Designing a nanobody against an archaeal MIP18 family-like protein

The starting design is a 121-residue nanobody with no reliably predicted way of sitting on its target, a MIP18 family-like domain-containing protein from Archaea. All structures and effects on binding described here are computed, and none has been tested by experiment.

The target sequence, possibly one domain of the protein: MSGGAMSEKKRRASLLQVASLLKAWPEPHGQNELNIKAVDLNDGLLRIAIEPSRSQCPCCLLDLAYLRTKLAKKKGIDNVHIEVMGVPAANRWTKSLNR

The starting binder: QVQLQESGGGLVQAGGSLRLSCAASGRTEGILAIGWFRQAPGTEREFVAAIMVEDEFEYYADSVKGRFTISIDKAKNTVYLQMNSLKPEDTAVYYCAAFVKYRRHHYYQYWGQGTQVTVSS

In silico complex, binder last:
Amino acid sequence: MSGGAMSEKKRRASLLQVASLLKAWPEPHGQNELNIKAVDLNDGLLRIAIEPSRSQCPCCLLDLAYLRTKLAKKKGIDNVHIEVMGVPAANRWTKSLNR
Amino acid sequence: QVQLQESGGGLVQAGGSLRLSCAASGRTEGILAIGWFRQAPGTEREFVAAIMVEDEFEYYADSVKGRFTISIDKAKNTVYLQMNSLKPEDTAVYYCAAFVKYRRHHYYQYWGQGTQVTVSS
């Protein structure tokens, strides 16, 4: 009811802040934005699916770790899960990035 | 710019322990993170562990979680990798890497020369 409407309003506001941060976050080896495939926020858990431009670049993994650090500080976000996709080591990257 | 010196590698029996050190020198004030990677012959270089200097948040490859611990001594600009319960599969050359913010989200990568870790069965 009113609590649910306020929770949904806060969720959307958090998603807007996330979207703004992601749009401004340059891809490390390109001049384009991150290749974001999905964004979802439920009960403070932010899930983001990303396809990196390079499959075996250590700085790409680390840049995503840095992104996770910055996203985790946003209001309304209690935890961040970054799902890596579209590269051979995607599963290992996903497990390394998340606790 | 940044020089990295690894140490602590060697030969150890399975189940044993080793502690690797990575001393960073030079222009270290911009280092975002320091990590460990390893490469066995005929394989791709593989992430092992990293520590974010800003908040000291630790990242681990799934294959080493619970066995390896990364830590940093910021006063000495030295990162340590404590490797416990070593397995023959951990045999590799271990490389220290430092990631320095070059521009917004662009990084220089600096690598050490590597230290051999050999785990005998």

Residues are numbered sequentially along each chain, without an antibody numbering scheme. The binder's three variable loops are CDR1, CDR2 and CDR3. Each trial alters the current lead, the best design so far.

Problem 1. What consequence does changing binder alanine 33 to leucine, in CDR1, have for binding?

Solution. Predicted binding becomes weaker, so the starting design stays. Leucine adds bulk, but neither version has a dependable pose that could show why this matters.

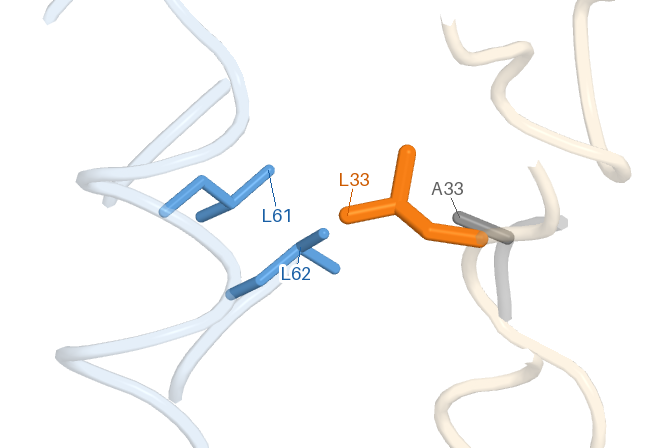
Alanine 33 to leucine near target Leu61 and Leu62, with the old binder laid onto the new pose; close-ups show the old side chain gray, the new one orange and target residues blue. The close-ups each come from a single predicted structure, whose polar contacts are dashed; some don't hold up in repeat predictions, and the text doesn't count them.

Problem 2. How would you characterise the impact of phenylalanine 99 to tryptophan, in the binder's CDR3, on the bound state?

Solution. The modelled bound state is destabilised, and the replacement is dropped. The binder's placement remains uncertain with the larger ring, so contacts offer no explanation.

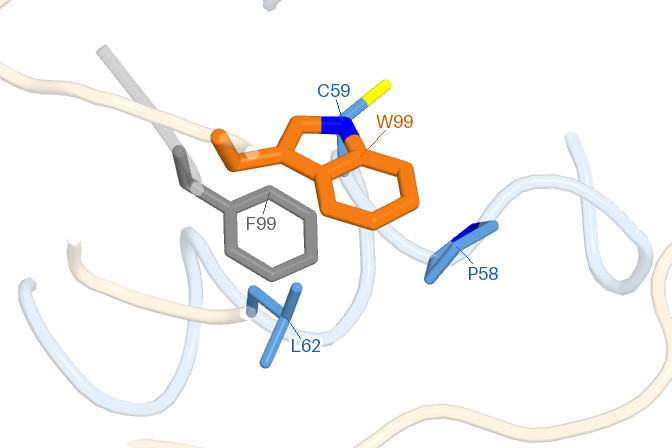
Phenylalanine 99 to tryptophan, with target Pro58, Cys59 and Leu62.

Problem 3. Does the binder gain or lose affinity on changing arginine 104 to tyrosine in CDR3?

Solution. Neither; predicted affinity is about the same, and arginine stays. The variant can be placed on the target, but its tyrosine only grazes target Pro26, perhaps too lightly to help.

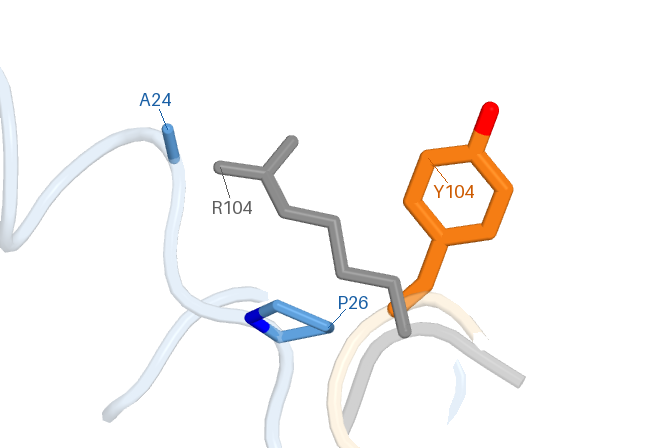
Arginine 104 to tyrosine, with target Ala24 and Pro26.

Problem 4. How would alanine 33 to proline, in CDR1, change the binder's engagement with the target?

Solution. It weakens predicted engagement, so alanine stays. Proline restricts the backbone, but without a trustworthy pose the cause remains open.

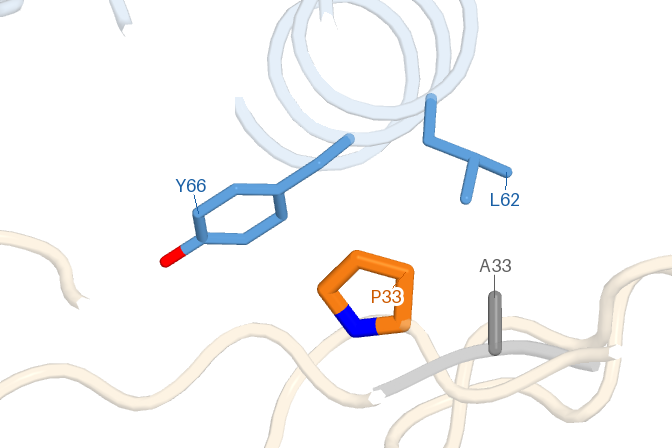
Alanine 33 to proline, with target Leu62 and Tyr66.

Problem 5. What does changing binder histidine 105 to phenylalanine, in CDR3, do to binding?

Solution. Binding is predicted to weaken, and histidine is retained. The more hydrophobic ring leaves the pose unresolved, with no contacts to interpret.

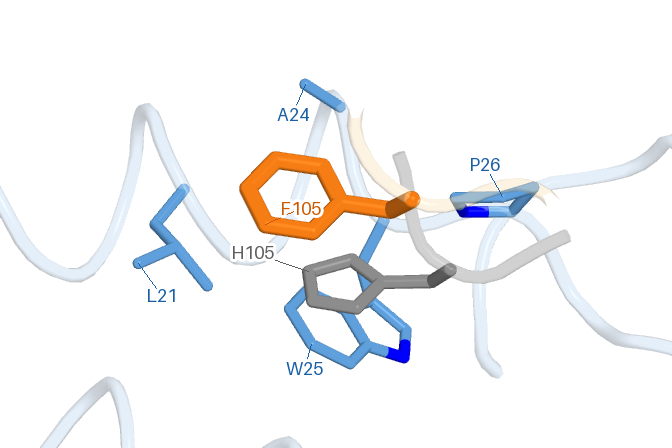
Histidine 105 to phenylalanine near target Leu21, Ala24, Trp25 and Pro26, with the old binder laid onto the new pose.

Problem 6. How do two binder replacements, glutamate 54 to leucine in CDR2 and tyrosine 107 to phenylalanine in CDR3, affect the bound state?

Solution. The computed bound state is destabilised, and both are discarded. Each removes a polar group, but the placement is still unreliable and their effects cannot be separated.

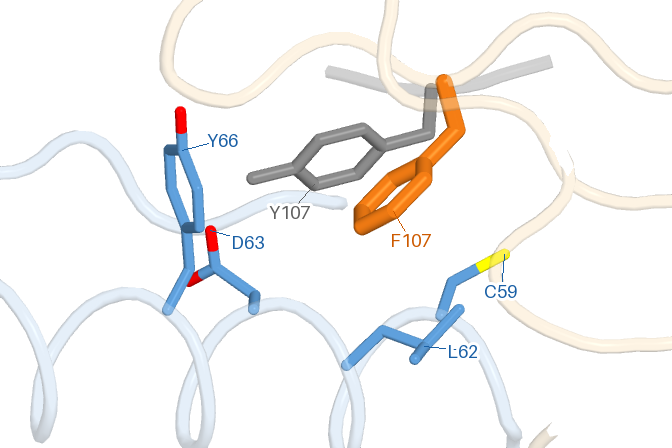
Tyrosine 107 to phenylalanine, with target Cys59, Leu62, Asp63 and Tyr66.

Problem 7. Does the binder gain or lose affinity with phenylalanine 57 to aspartate in CDR2 and phenylalanine 99 to methionine in CDR3?

Solution. It loses predicted affinity, so the starting design remains the current lead. Two aromatic rings go at once, and with no settled pose neither loss can be singled out.

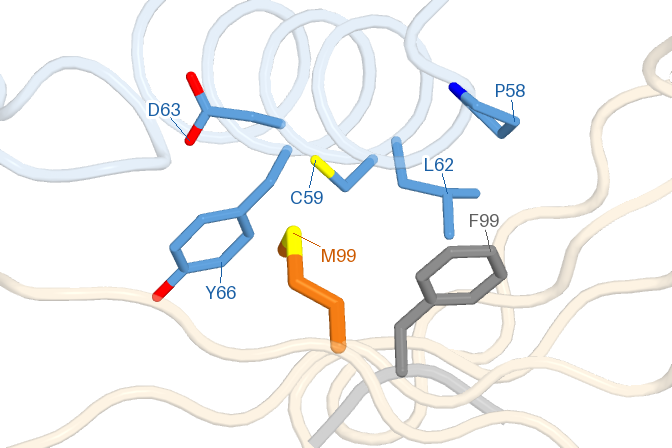
Phenylalanine 99 to methionine, with target Pro58, Cys59, Leu62, Asp63 and Tyr66.

Problem 8. How would tyrosine 107 to arginine, in CDR3, change the binder's engagement?

Solution. It strengthens predicted engagement, and this variant becomes the current lead. The binder now has a credible pose, in which its Arg107 lies against target Trp25 and Pro26 and forms a salt bridge with target Asp63. Arginine's long chain can rest on loop rings while its positive tip reaches an acid on the neighbouring helix. That pairing, unavailable to tyrosine or phenylalanine, plausibly anchors the binder.

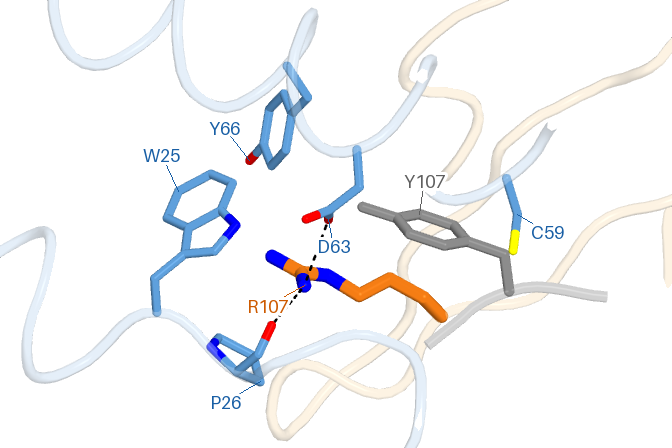
Tyrosine 107 to arginine, with target Trp25, Pro26, Asp63 and Tyr66.

Problem 9. What consequence does changing binder phenylalanine 99 to tyrosine have for binding?

Solution. Predicted binding becomes stronger, and tyrosine is carried forward. Phenylalanine contacts target Leu62, Asp63 and Tyr66. Tyrosine keeps the first two, trades Tyr66 for target Cys59 and adds a hydrogen bond to Asp63. Binder Gln109 also gains a hydrogen bond to the backbone of target Cys59. These new polar links may account for the improvement.

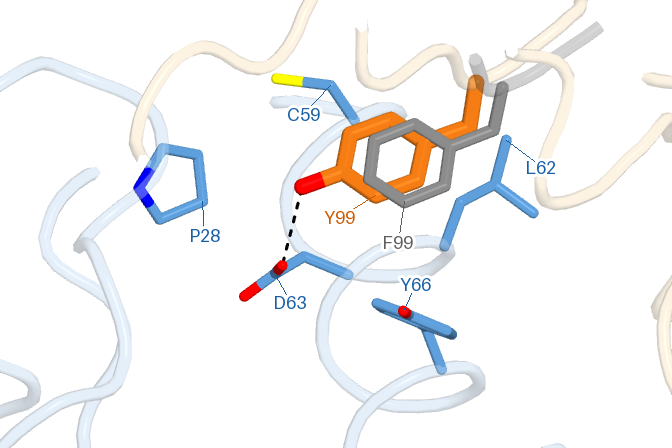
Phenylalanine 99 to tyrosine, with target Cys59, Leu62, Asp63 and Tyr66.

Problem 10. How would you characterise the impact of binder tyrosine 99 to methionine on the bound state?

Solution. The modelled bound state is greatly destabilised, and the current lead keeps tyrosine. Methionine lacks the ring and hydroxyl with which tyrosine meets target Cys59, Leu62 and Asp63, and the binder can no longer be placed reliably. In this sequence, those contacts may help hold the pose together.

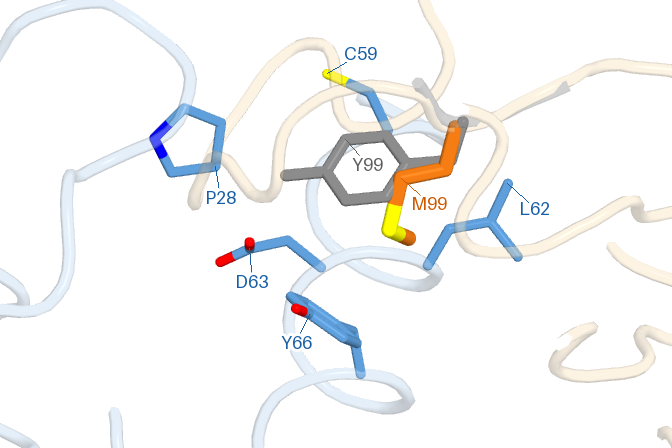
Tyrosine 99 to methionine near target Cys59, Leu62, Asp63 and Tyr66, with the variant laid onto the earlier design's pose.

Problem 11. Does the binder gain or lose affinity when phenylalanine 57 to isoleucine accompanies tyrosine 99 to methionine?

Solution. It gains predicted affinity, and both replacements enter the current lead. Binder Met99 rests against target Leu62, Asp63 and Tyr66, without tyrosine's hydrogen bond. Where binder Phe57 leans on target Arg68, isoleucine only brushes target Thr69. Nearby, binder Glu54 loses salt bridges to target Lys70 and Lys73, binder Asp55 gains packing and a salt bridge with Lys73, and binder Met52 meets Thr69.

Since methionine alone fares so poorly, isoleucine makes the difference here. It touches little itself, so it may work by letting CDR2 settle differently.

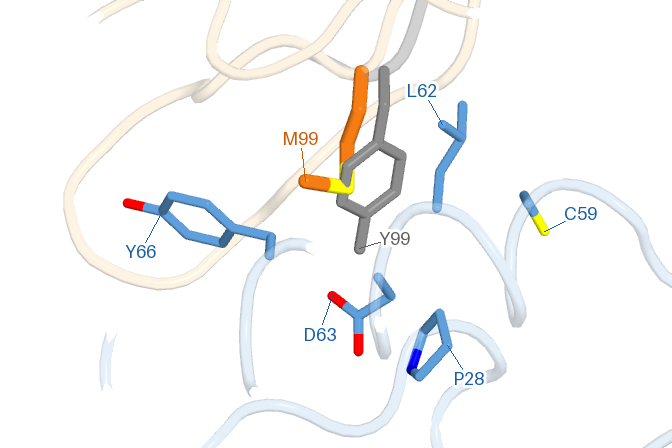
Tyrosine 99 to methionine within the double replacement, with target Cys59, Leu62, Asp63 and Tyr66.

Problem 12. How would leucine 32 to glycine, in CDR1, change the binder's engagement?

Solution. It weakens computed engagement, so leucine stays. Leucine sits against target Tyr66, whereas glycine scarcely reaches target Leu62 and the binder adopts a different pose. Losing a hydrophobic support and loosening the backbone could both contribute.

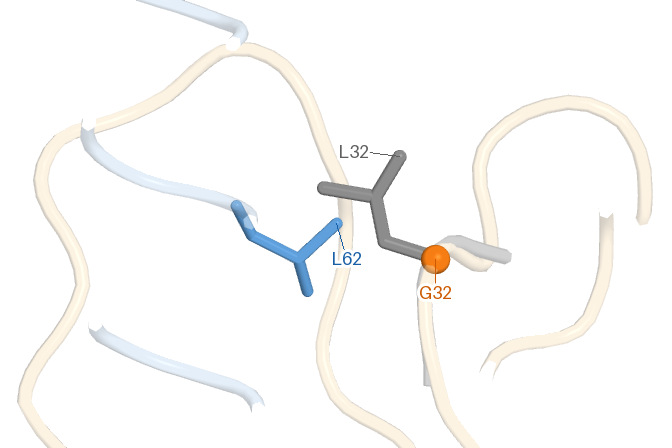
Leucine 32 to glycine near target Leu62, with the old binder laid onto the new pose.

Problem 13. What does changing binder methionine 99 to leucine do to binding?

Solution. Binding is predicted to strengthen, and leucine joins the current lead. It keeps methionine's contacts with target Leu62 and Tyr66 but not Asp63, while binder Arg107 stops packing against target Pro26. These losses do not explain a gain. Possibly the less flexible, branched leucine fits this hydrophobic stretch of helix at a lower cost in lost motion.

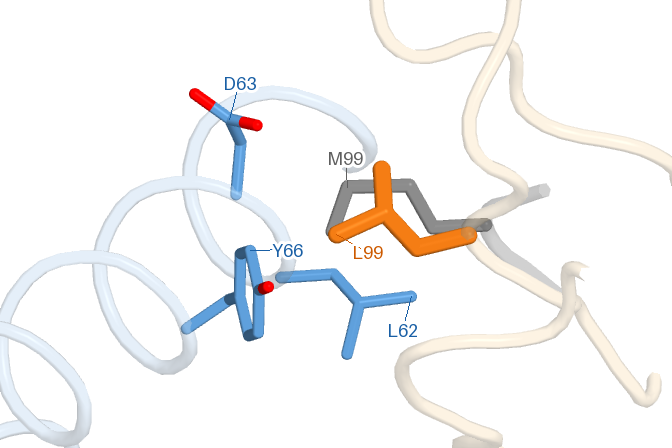
Methionine 99 to leucine, with target Leu62, Asp63 and Tyr66.

Problem 14. What is the impact of glutamine 109 to valine, in the binder's CDR3, on the bound state?

Solution. The modelled bound state is stabilised, and valine is kept. Both side chains contact target Cys59, but with valine, binder Arg107 gains a backbone-to-backbone hydrogen bond with target His29, and binder Tyr108 settles against the same histidine. Binder Ile57 and Asp62 lose contact with target Arg99 and Lys95, respectively. Valine favors an extended backbone, which may align CDR3 with the target loop.

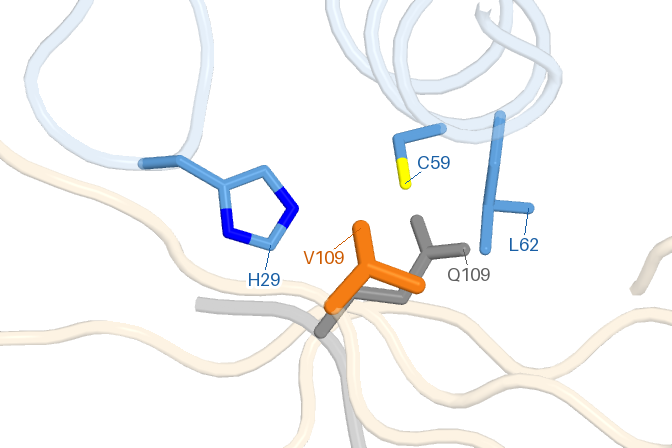
Glutamine 109 to valine, with target His29, Cys59 and Leu62.

Problem 15. Does the binder gain or lose affinity on changing arginine 107 to leucine?

Solution. It loses predicted affinity, and arginine stays. Leucine touches target Pro26 and makes backbone hydrogen bonds with target Glu27 and His29. It gives up arginine's salt bridge to target Asp63, hydrogen bond to the Pro26 backbone, and packing against target Trp25 and Tyr66. Contacts elsewhere with target His29, Pro58 and Lys73 recede, though one with Lys95 returns. Backbone pairing apparently cannot replace arginine's charge and reach.

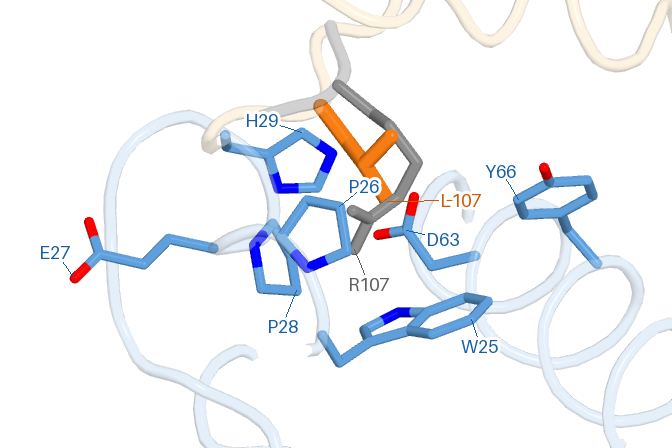
Arginine 107 to leucine, with target Trp25, Pro26, Glu27, His29, Asp63 and Tyr66.

Problem 16. How would tyrosine 59 to glutamate, in CDR2, change the binder's engagement?

Solution. It sharply weakens predicted engagement and is discarded. Tyrosine nestles against target Ala65, Arg68 and Leu97, with hydrogen bonds to target Arg68, Thr69 and the Ala65 backbone. Glutamate exchanges all this for salt bridges with target Arg68 and Arg99. Among other shifts, binder Glu44 pairs with target Arg92, and binder Arg107 leaves target Tyr66. The added charge pairs seem poor compensation for a ring that both fills space and hydrogen bonds.

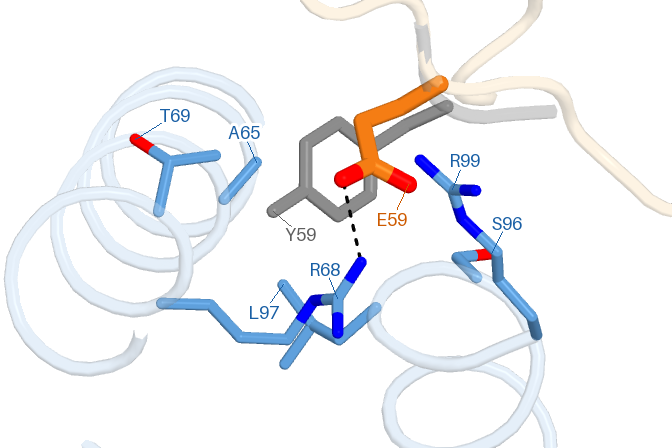
Tyrosine 59 to glutamate, with target Ala65, Arg68, Thr69, Leu97 and Arg99.

Problem 17. What consequence does changing binder aspartate 55 to tyrosine, in CDR2, have for binding?

Solution. Essentially none; predicted binding is about the same, and aspartate stays. Tyrosine keeps contact with target Lys73 but forfeits the salt bridge, while it and binder Ile57 both gain contact with target Thr69. Extra packing may offset the lost charge pair.

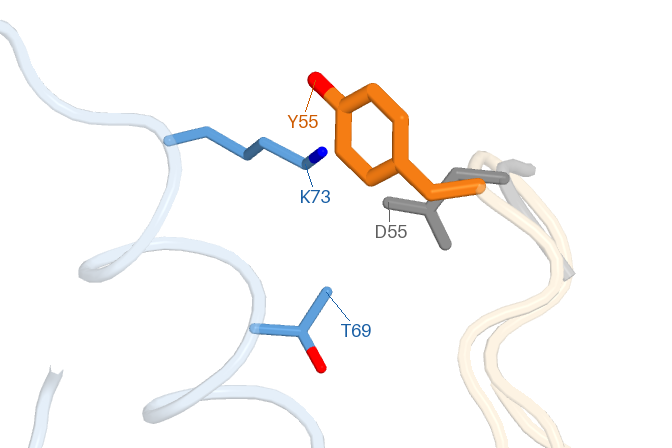
Aspartate 55 to tyrosine, with target Thr69 and Lys73.

Problem 18. How do binder tyrosine 59 to phenylalanine and valine 109 to phenylalanine together affect the bound state?

Solution. The computed bound state is destabilised, and neither is kept. Binder Phe59 lies against target Ala65, Thr69 and Leu97 but lacks tyrosine's hydrogen bonds. Binder Phe109 extends beyond target Cys59 to Pro28, Leu62 and Asp63, while binder Arg107 and Tyr108 lose their links to target His29. The missing hydroxyl, the added bulk or both could be responsible.

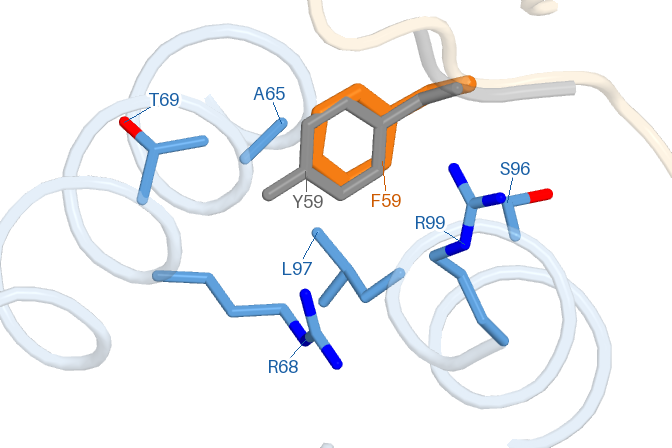
Tyrosine 59 to phenylalanine, with target Ala65, Arg68, Thr69 and Leu97.

Problem 19. Does the binder gain or lose affinity on changing tyrosine 108 to histidine in CDR3?

Solution. Neither; predicted affinity is roughly unchanged, and tyrosine stays. Tyrosine rests on target His29, whereas histidine only skims target Pro28. Binder Arg107 loses its backbone bond to His29, and binder Ile57 regains contact with target Arg99. The His29 contacts thus appear dispensable, or at least replaceable.

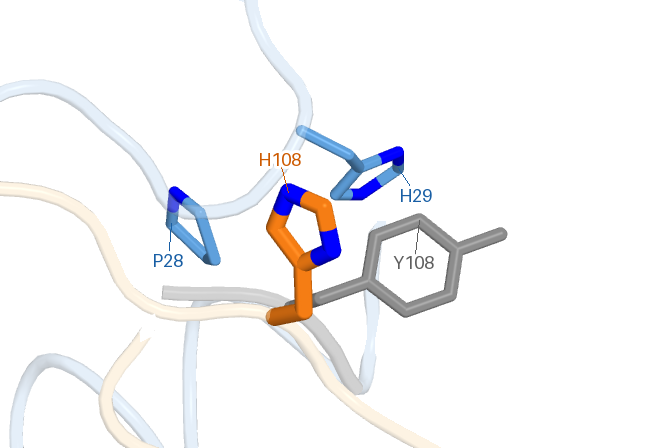
Tyrosine 108 to histidine, with target Pro28 and His29.

The best design overall comes from trial 14. It carries phenylalanine 57 to isoleucine, phenylalanine 99 to leucine, tyrosine 107 to arginine and glutamine 109 to valine. It is predicted to bind far better than the start, through a confidently modelled interface.

Its sequence: QVQLQESGGGLVQAGGSLRLSCAASGRTEGILAIGWFRQAPGTEREFVAAIMVEDEIEYYADSVKGRFTISIDKAKNTVYLQMNSLKPEDTAVYYCAALVKYRRHHRYVYWGQGTQVTVSS

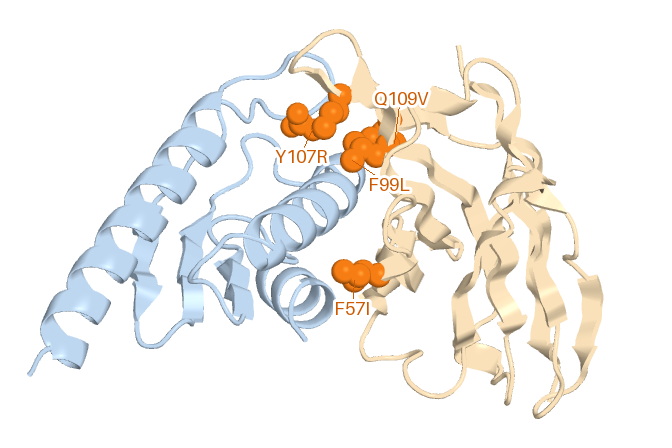
The whole final complex, with the target pale blue, the binder pale orange and side chains that differ from the start as orange spheres.

The predictions favor a binder that covers the target's helical surface around Leu62, Asp63 and Tyr66 while reaching the loop from Trp25 to His29. Arginine at binder position 107 links the two through charge and packing. Tyrosine at binder position 59 provides another anchor, with its ring and hydrogen bonds near target Ala65, Arg68 and Thr69. In the binder's framework, Phe37 and Trp111 cover target Pro58, and Phe47 meets target Leu61 and Ser96.

Around these anchors, the predictions favor branched hydrophobic side chains on the binder: leucine at 32 and 99, isoleucine at 57 and valine at 109. The choice at 99 depends on context, since tyrosine does best of those tried alongside Phe57. Binder positions 55 and 108 tolerate the alternatives tried. The predictions argue against stripping the side chain from binder position 32, making 107 purely hydrophobic, or trading the tyrosine at 59 for an acid, even one that forms new salt bridges.